# Fitting a helical minibinder to a Bacteroidales lipocalin family protein

The site on this lipocalin family protein from Bacteroidales posed a mixed chemical problem. Its strands displayed small hydrophobic side chains among polar and acidic ones, so a binder had to cover nonpolar surface while accommodating carboxylates, which are costly to strip of water.

The target sequence was: MENITGKWTFNEEFECGTDKGFAYLEQNGERVVGYLEYEECIEDESPFMVRQMVEGTIKGNKIYLKGVEVLSPEGEPLPNYNLDTLEGTYTHEKKIVGHSYDSEDICGVFVMSREE

The 64-residue starting binder was: PSAKEEEGNRLLRELMKAYESRDADEARRLLQELQAMAREGGMTEGLKRLLRRFMEIAEEIRRS

Predicted structure:
């Protein structure tokens, strides 16, 4: 598995919407920190921007990320936005793919591709 | 969300957990339950799409 430090596209689907944007990751050994920055589109709602700060670990080709804080693009807290847990796999196609869930068991499927 | 919508999300999360733990028997049972729910009209179109998407991702992971 290659070092995952860098900028990735981030696309996530869940039952009532999608997230589209980027992931900015920094790997140091088995530790990862970074953030996701994306536009969330929910059925019948205006899109809005989210920045979710994440931290986690890498074990083999598995990447585990937990949200630690959610902010608007202006840096204001979004206290009613649930933090996500993301469980991903670095694949032979050099993507990070996996699933996500929050404290209310809302599930998503995501794909990250390296942005060069 | 309706009670059926919440149940579908819960079952899908359990299926994802079964794949992560490599519990093939549990994954098969959960998939069959979700498919039965889909046939009976208990799943939204969004949840059906998400299940299909998850199965595609699971196959890519298996190949890796």
């Amino acid at each position: 598995m290659e070092n995952i430090t860098g900028k990735w596209t981030f696309n996530e689907e869940f039952e009532c919407g999608t997230d589209k944007g980027f992931a900015y990751l920094e790997q140091n050994g088995e530790r990862v920190v970074g953030y996701l920055e994306y536009e969330e589109c929910i059925e019948d709602e205006s899109p809005f921007m989210v920045r979710q700060m994440v931290e986690g670990t890498i074990k083999g080709n598995k990447i585990y990320l937990k949200g630690v804080e959610v902010l608007s693009p202006e840096g204001e807290p979004l206290p009613n936005y649930n933090l996500d847990t993301l469980e991903g796999t670095y694949t032979h196609e050099k993507k990070i793919v996996g699933h996500s869930y929050d404290s209310e068991d809302i599930c998503g499927v995501f794909v990250m591709s390296r942005e060069e | 969300p309706s009670a059926k919508e919440e149940e579908g999300n819960r079952l899908l999360r359990e299926l994802m957990k079964a794949y992560e733990s490599r519990d093939a028997d549990e994954a098969r049972r959960l998939l069959q339950e979700l498919q039965a729910m889909a046939r009976e009209g208990g799943m939204t179109e969004g949840l059906k799409r998400l299940l299909r998407r998850f199965m595609e991702i699971a196959e890519e992971i298996r190949r890796s």

All structures and outcomes described here were predicted by computation, and none was measured. Each candidate was made from, and compared with, the best design so far, called the parent sequence. Mutations were always in the binder.

Candidate 1. The N9H and L30V variant was predicted to bind about as strongly as the parent sequence, which was retained. On helix 1, His9 preserved the hydrogen bond from Asn9 to target Glu15 and added packing against it. Position 30, on helix 2, had no lasting target contact as either leucine or valine.

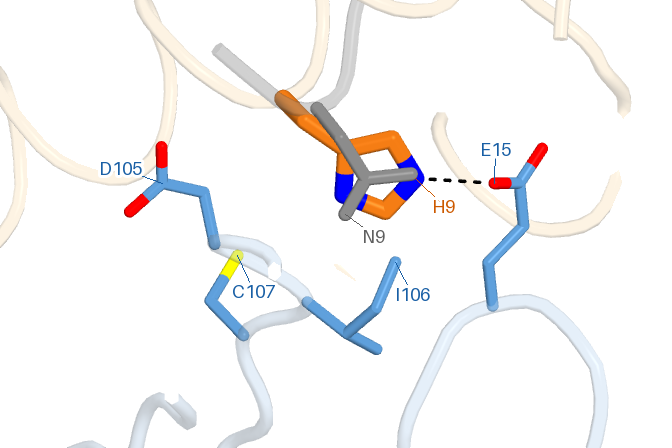
N9H beside target Glu15 and Cys107, with the old side chain gray, the new one orange and target residues blue. Only one of the repeated predictions is pictured each time, with dashes for its possible hydrogen bonds; the text goes by what most predictions agree on, which may be fewer bonds.

Candidate 2. E20I and E60I brought a large predicted loss in binding. On helix 1, Ile20 removed a negative charge near target Glu87 and rested against target His99. On helix 3, Ile60 gave up a hydrogen bond to target Thr91 and only grazed it. Relieving charge repulsion was apparently insufficient, although neither mutation could be blamed separately.

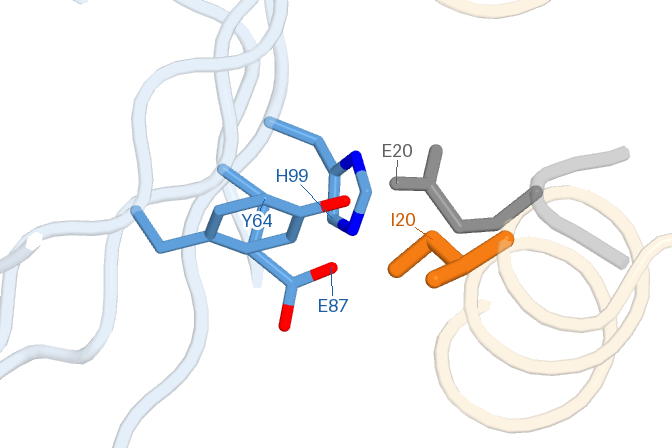
E20I with target Tyr64, Glu87 and His99.

Candidate 3. For E5Q and E6R, predicted binding was higher, and both entered the parent sequence. Glu5, on helix 1, had placed its carboxylate near that of target Glu15, whereas neutral Gln5 hydrogen-bonded and packed there. Replacing repulsion with a hydrogen bond plausibly helped. Arg6 made no stable contact, but may have complemented the acidic surface from a distance.

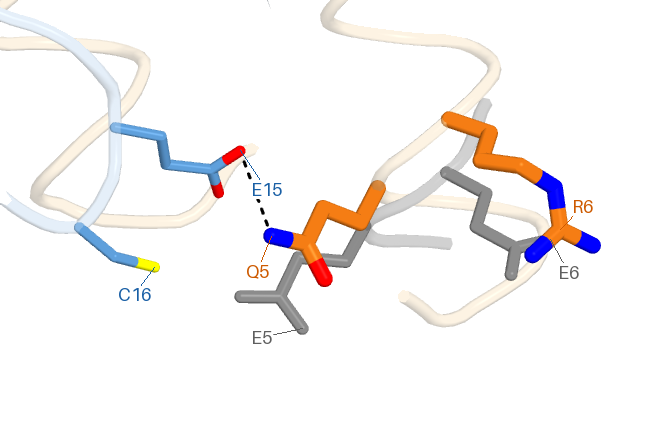
E5Q and E6R with target Glu15 and Cys16.

Candidate 4. Introducing L50N and I57H on helix 3 gave a steep decline in modelled binding. Leu50 had covered target Glu13, Phe14, Cys107, Gly108 and Val109, while Asn50 offered only a hydrogen bond to the Cys107 backbone, probably poor compensation for that packing. His57 kept contact with target Val97 and reached Val111, but put a polar ring against nonpolar neighbors.

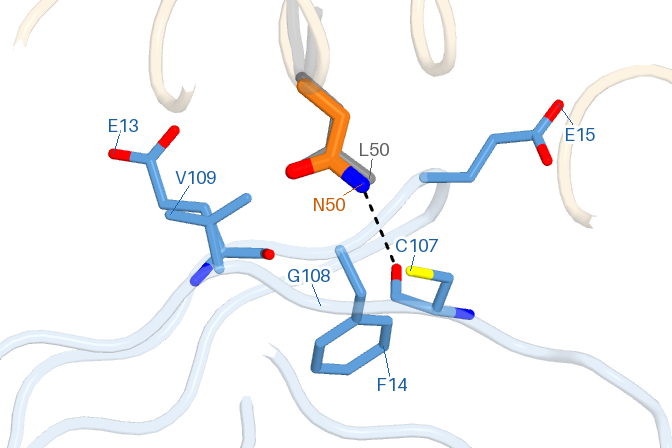
L50N with target Glu13, Phe14, Cys107 and Val109.

Candidate 5. Taken together, R10H and L47Y appeared to strongly disfavor binding in the prediction. His10, on helix 1, lost the salt bridge from Arg10 to target Asp105, as might be expected of a mostly uncharged side chain. Tyr47, on helix 3, still lay against target Glu15, but the binder's Asn9 lost its hydrogen bond to that glutamate.

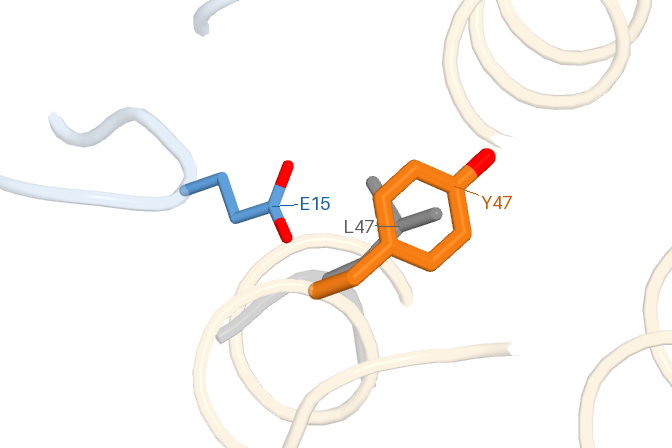
L47Y with target Glu15.

Candidate 6. For E20R and R53Q, the computed verdict was highly unfavorable. Arg20 formed a salt bridge with target Glu87 and packed against target Lys62 and Tyr64, but lost the hydrogen bond Glu20 made to target His99 in this parent sequence. Gln53, on helix 3, surrendered a salt bridge to target Glu13 and contact with Val109. Either set of losses might have outweighed the new charge pair.

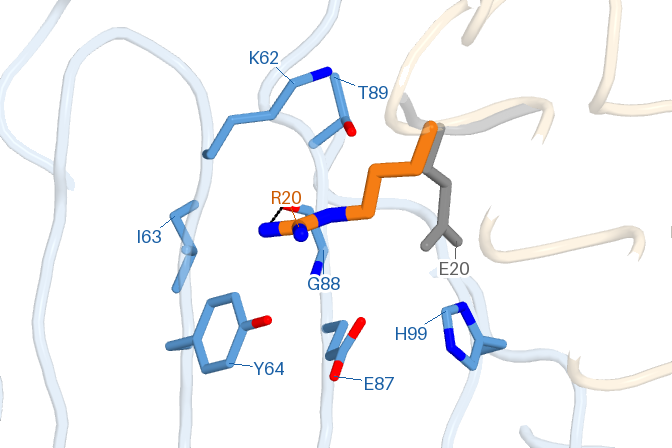
E20R with target Lys62, Tyr64, Glu87 and His99.

Candidate 7. The K17S and I57L variant was predicted to bind more strongly, and became the parent sequence. Position 17, on helix 1, only skimmed target Glu87 and His99 before and after. Leu57 retained contact with target Val97 and extended to Val111, suggesting that leucine's shape suited this nonpolar patch. The binder's Arg6 also gained a salt bridge to target Glu104.

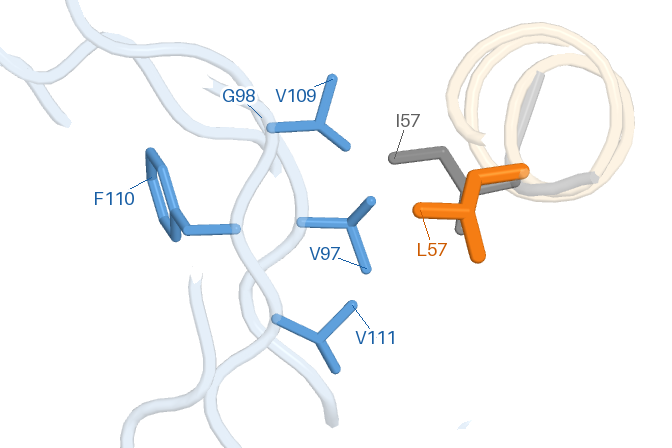
I57L with target Val97, Val109 and Val111.

Candidate 8. The predicted consequence of N9M and S64T was a large loss. Met9 packed against target Glu15 and Ile106, but could not reproduce the amide's hydrogen bonds to Glu15 and the target Cys107 backbone, a likely cost. At the binder's C-terminus, Thr64 kept contacts with target Thr91 and His92 but lost a backbone hydrogen bond to target Asn61.

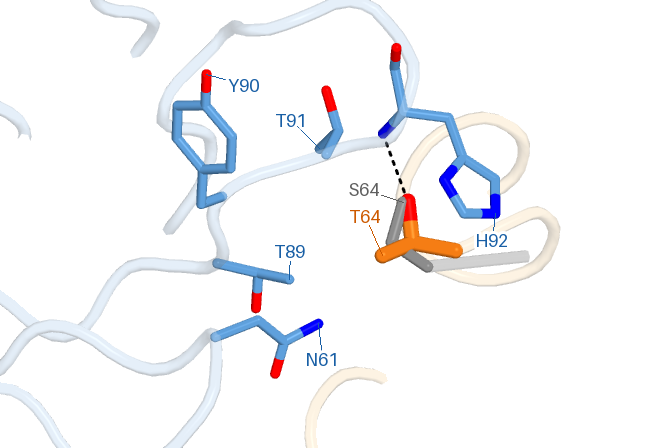
S64T with target Asn61, Thr91 and His92.

Candidate 9. With S17N and L50I, modelled binding was lower. Asn17 gained a hydrogen bond to target His99, while Ile50 held target Glu13 and Phe14 but no longer reached Cys107, Gly108 or Val109. Isoleucine branches closer to the backbone than leucine, so shape may have mattered alongside hydrophobicity.

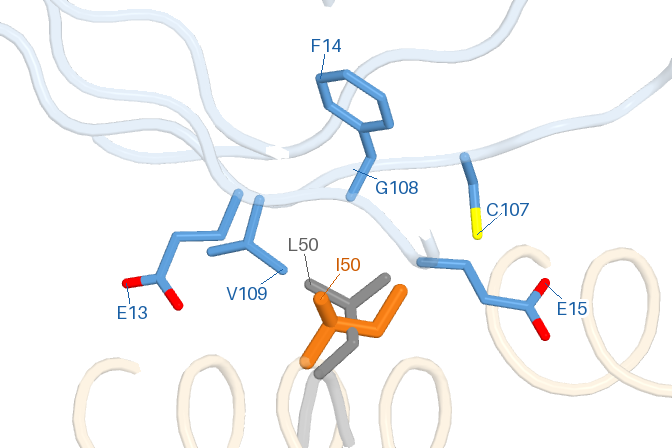
L50I with target Glu13, Phe14, Cys107 and Val109.

Candidate 10. Introducing P1N and M16H produced a sharp fall in predicted binding. The N-terminal Pro1 had rested on target Glu104 and Ile106, whereas Asn1 found no consistent partner. His16, on helix 1, stayed against target His99 but lost methionine's contact with Cys107. Both mutations put polar groups where nonpolar ones had packed, which probably contributed.

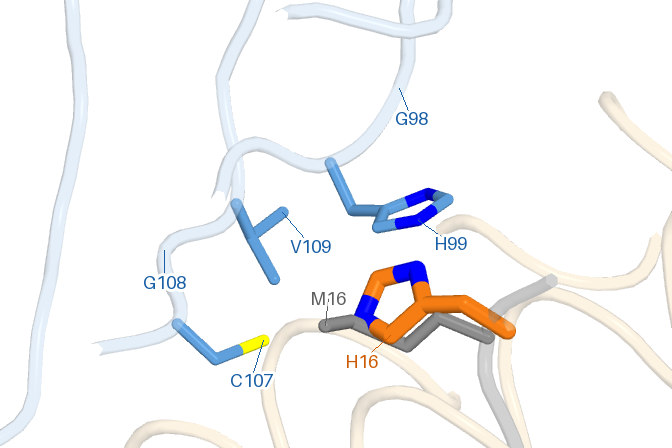
M16H with target His99, Cys107 and Val109.

Candidate 11. As a pair, P1Y and L50Y were predicted to weaken binding greatly. The complex could not be modelled reliably, so no new contacts could be assigned. Tyrosine may have fitted poorly where Leu50 had met target Phe14 and Val109, or where Pro1 had met target Ile106, but this remained conjecture.

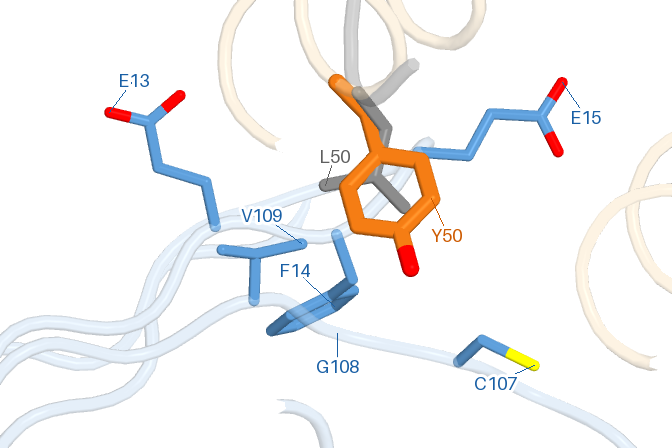
L50Y with target Phe14, Cys107 and Val109.

Candidate 12. On E60W and S64T, the predicted verdict was unfavorable. Trp60 spread over target Thr91, Glu93, Lys95 and Val97, without glutamate's hydrogen bond to Thr91. Thr64 lost hydrogen bonds to target Asn61 and His92. The broader aromatic contact thus brought no net benefit in this pairing.

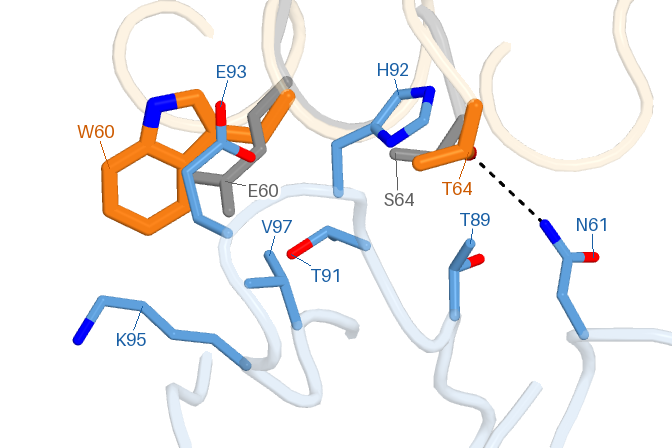
E60W and S64T with target Thr91, His92, Glu93 and Val97.

Candidate 13. The P1R and L57I variant seemed, in the prediction, to bind less strongly than the parent sequence. Arg1 touched target Ile106 but lost Glu104, despite their opposite charges. Ile57 kept target Val97 and exchanged Val111 for Val109. The binder's Gln5 also left target Glu15, so the cost may have extended beyond the mutated positions.

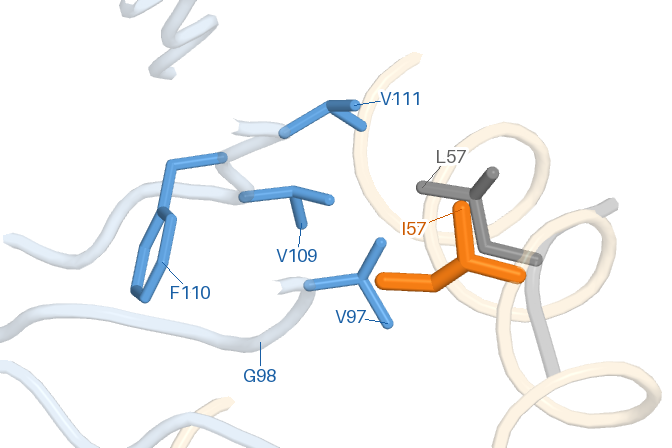
L57I with target Val97, Val109 and Val111.

Candidate 14. P1W and S64T led to a loss in computed binding. Trp1 lay against target Glu15, Cys16 and Ile106 but left Glu104, and the binder's Arg6 lost its salt bridge there. Thr64 again lacked the backbone hydrogen bond to target Asn61. Threonine had now accompanied three setbacks, though always with another mutation.

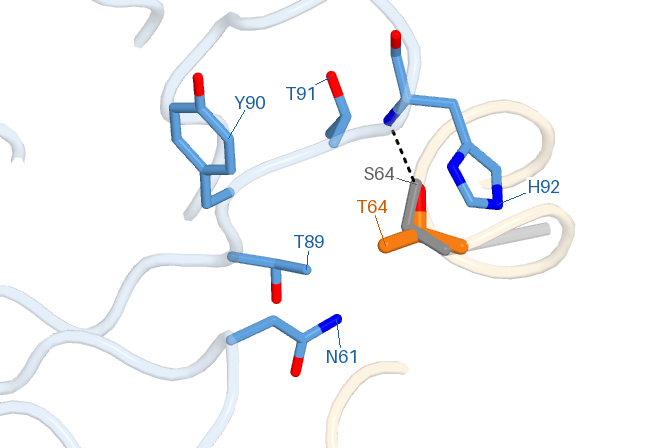
S64T with target Asn61, Thr89, Thr91 and His92.

Candidate 15. For E20A and T44S, predicted binding was much lower. Ala20 lost the hydrogen bonds to target Lys62 and His99 and scarcely reached either. In a binder loop, Ser44 kept its hydrogen bond to target Glu15 but lost threonine's packing. Shortening these side chains apparently cost more than escaping the charge of target Glu87 returned.

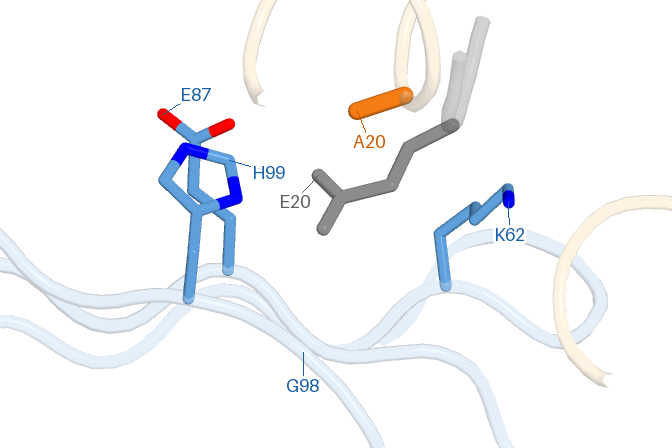
E20A with target Lys62, Glu87 and His99.

Candidate 16. Introducing L47K and R49H on helix 3 gave a decline in expected binding. Lys47 replaced packing against target Glu15 with a salt bridge, and His49 hydrogen-bonded to target Glu13 where arginine had bonded to the Glu15 backbone. Salt bridges must repay the cost of displacing water, and this one may not have done so.

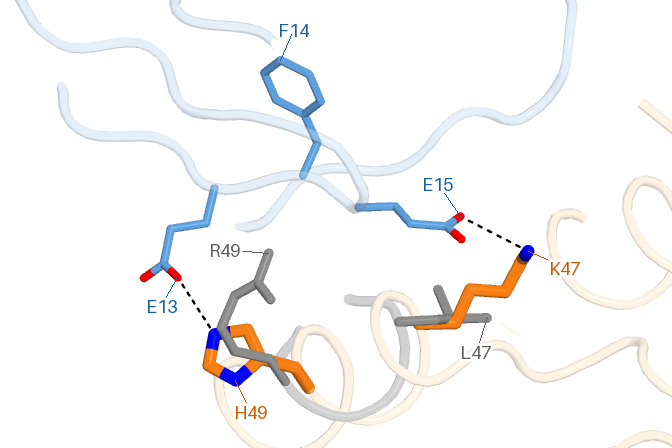
L47K and R49H with target Glu13, Phe14 and Glu15.

Candidate 17. Taken together, Q5Y and R63W appeared to impair modelled binding severely. Tyr5 made no persistent contact where glutamine had hydrogen-bonded to target Glu15. Trp63, on helix 3, lost a backbone hydrogen bond to target His92 and merely brushed it. Neither aromatic ring seemed to find a surface that could replace the polar contact.

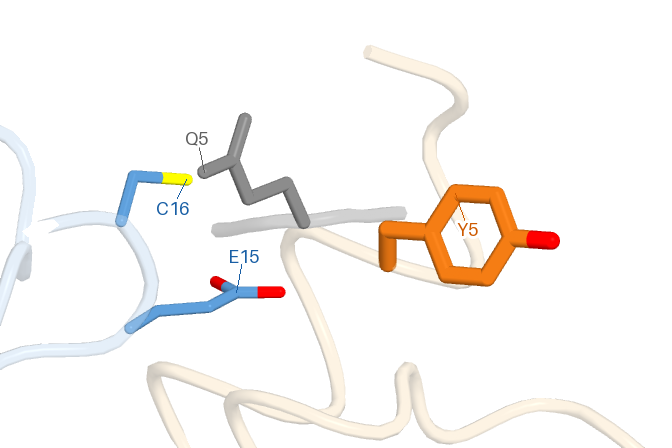
Q5Y with target Glu15 and Cys16.

Candidate 18. For F54A and E60I, the predicted verdict was favorable, and both joined the parent sequence. Ala54, on helix 3, largely withdrew from target Val109, while the binder's Met16 and Leu57 gained contact with it, perhaps using room the ring had vacated. Ile60 packed against target Thr91 without a hydrogen bond and removed an acid near target Glu93. E60I had also been in candidate 2, which suggested that E20I or the surrounding sequence explained that earlier loss.

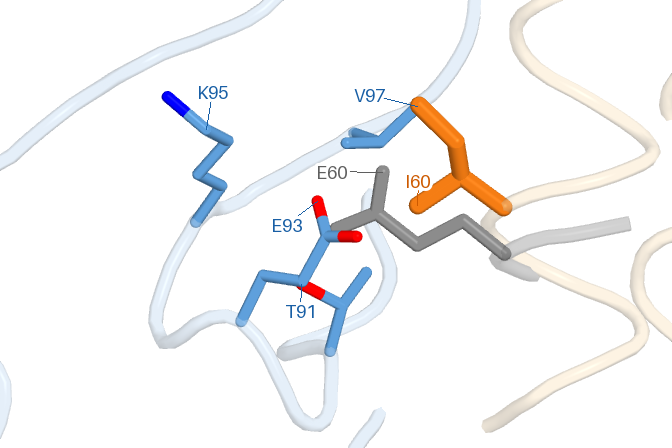
E60I with target Thr91, Glu93, Lys95 and Val97.

Candidate 19. The N9H and L50Y variant was predicted to bind far less strongly than the parent sequence. His9 hydrogen-bonded to target His99, abandoning asparagine's bonds to target Glu15 and the Cys107 backbone. Tyr50 kept target Phe14 and Val109 but exchanged Glu13 for Gly108. The binder's Arg10 and Arg13 lost polar contacts with target Asp105 and Tyr101, respectively, suggesting that the larger rings disturbed the wider fit.

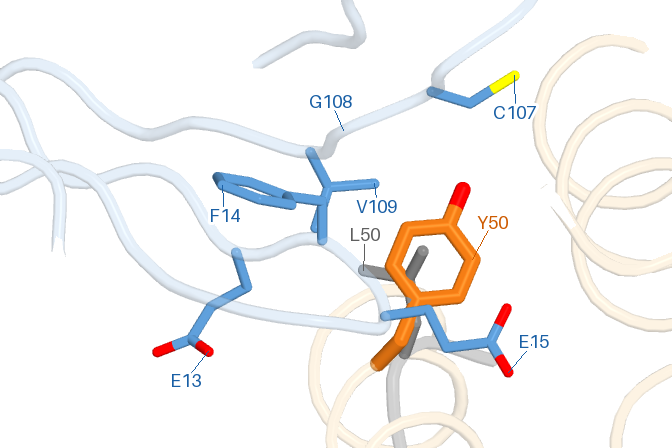
L50Y with target Glu13, Phe14, Gly108 and Val109.

The best design was candidate 18, which carried E5Q, E6R, K17S, F54A, I57L and E60I. It was predicted to bind far better than the starting binder, with a confidently modelled interface.

Its sequence was: PSAKQREGNRLLRELMSAYESRDADEARRLLQELQAMAREGGMTEGLKRLLRRAMELAEIIRRS

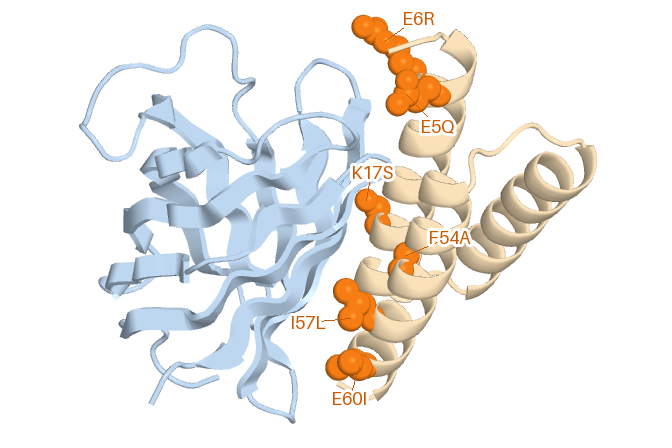
The final complex, with the target pale blue, the binder pale orange and side chains that differ from the start as orange spheres.

Overall, the predictions favored a nonpolar center in which the binder's Met16, Leu50 and Leu57 converged on target Val109, with Ile60 and Ile61 extending the packing to target Thr91 and Val97. Shape appeared to matter: every candidate that replaced Leu50 fared worse, and leucine was the best residue tried at 57, while position 54 tolerated alanine.

Around that center, they favored binder amides at 5 and 9, along with Thr44 and Leu47, facing target Glu15. Binder arginines at 10, 53 and 63 paired with target Asp105, Glu13 and Glu93, respectively. The predictions also favored keeping the binder's Pro1 and Ser64, and its Glu20, which hydrogen-bonded to target His99 despite a nearby acid. They argued against polar replacements in the center, bulky aromatics at the edges, and sacrificing packing or hydrogen bonds for a new charge pair. Because mutations always came in pairs, each single-position preference remained an inference.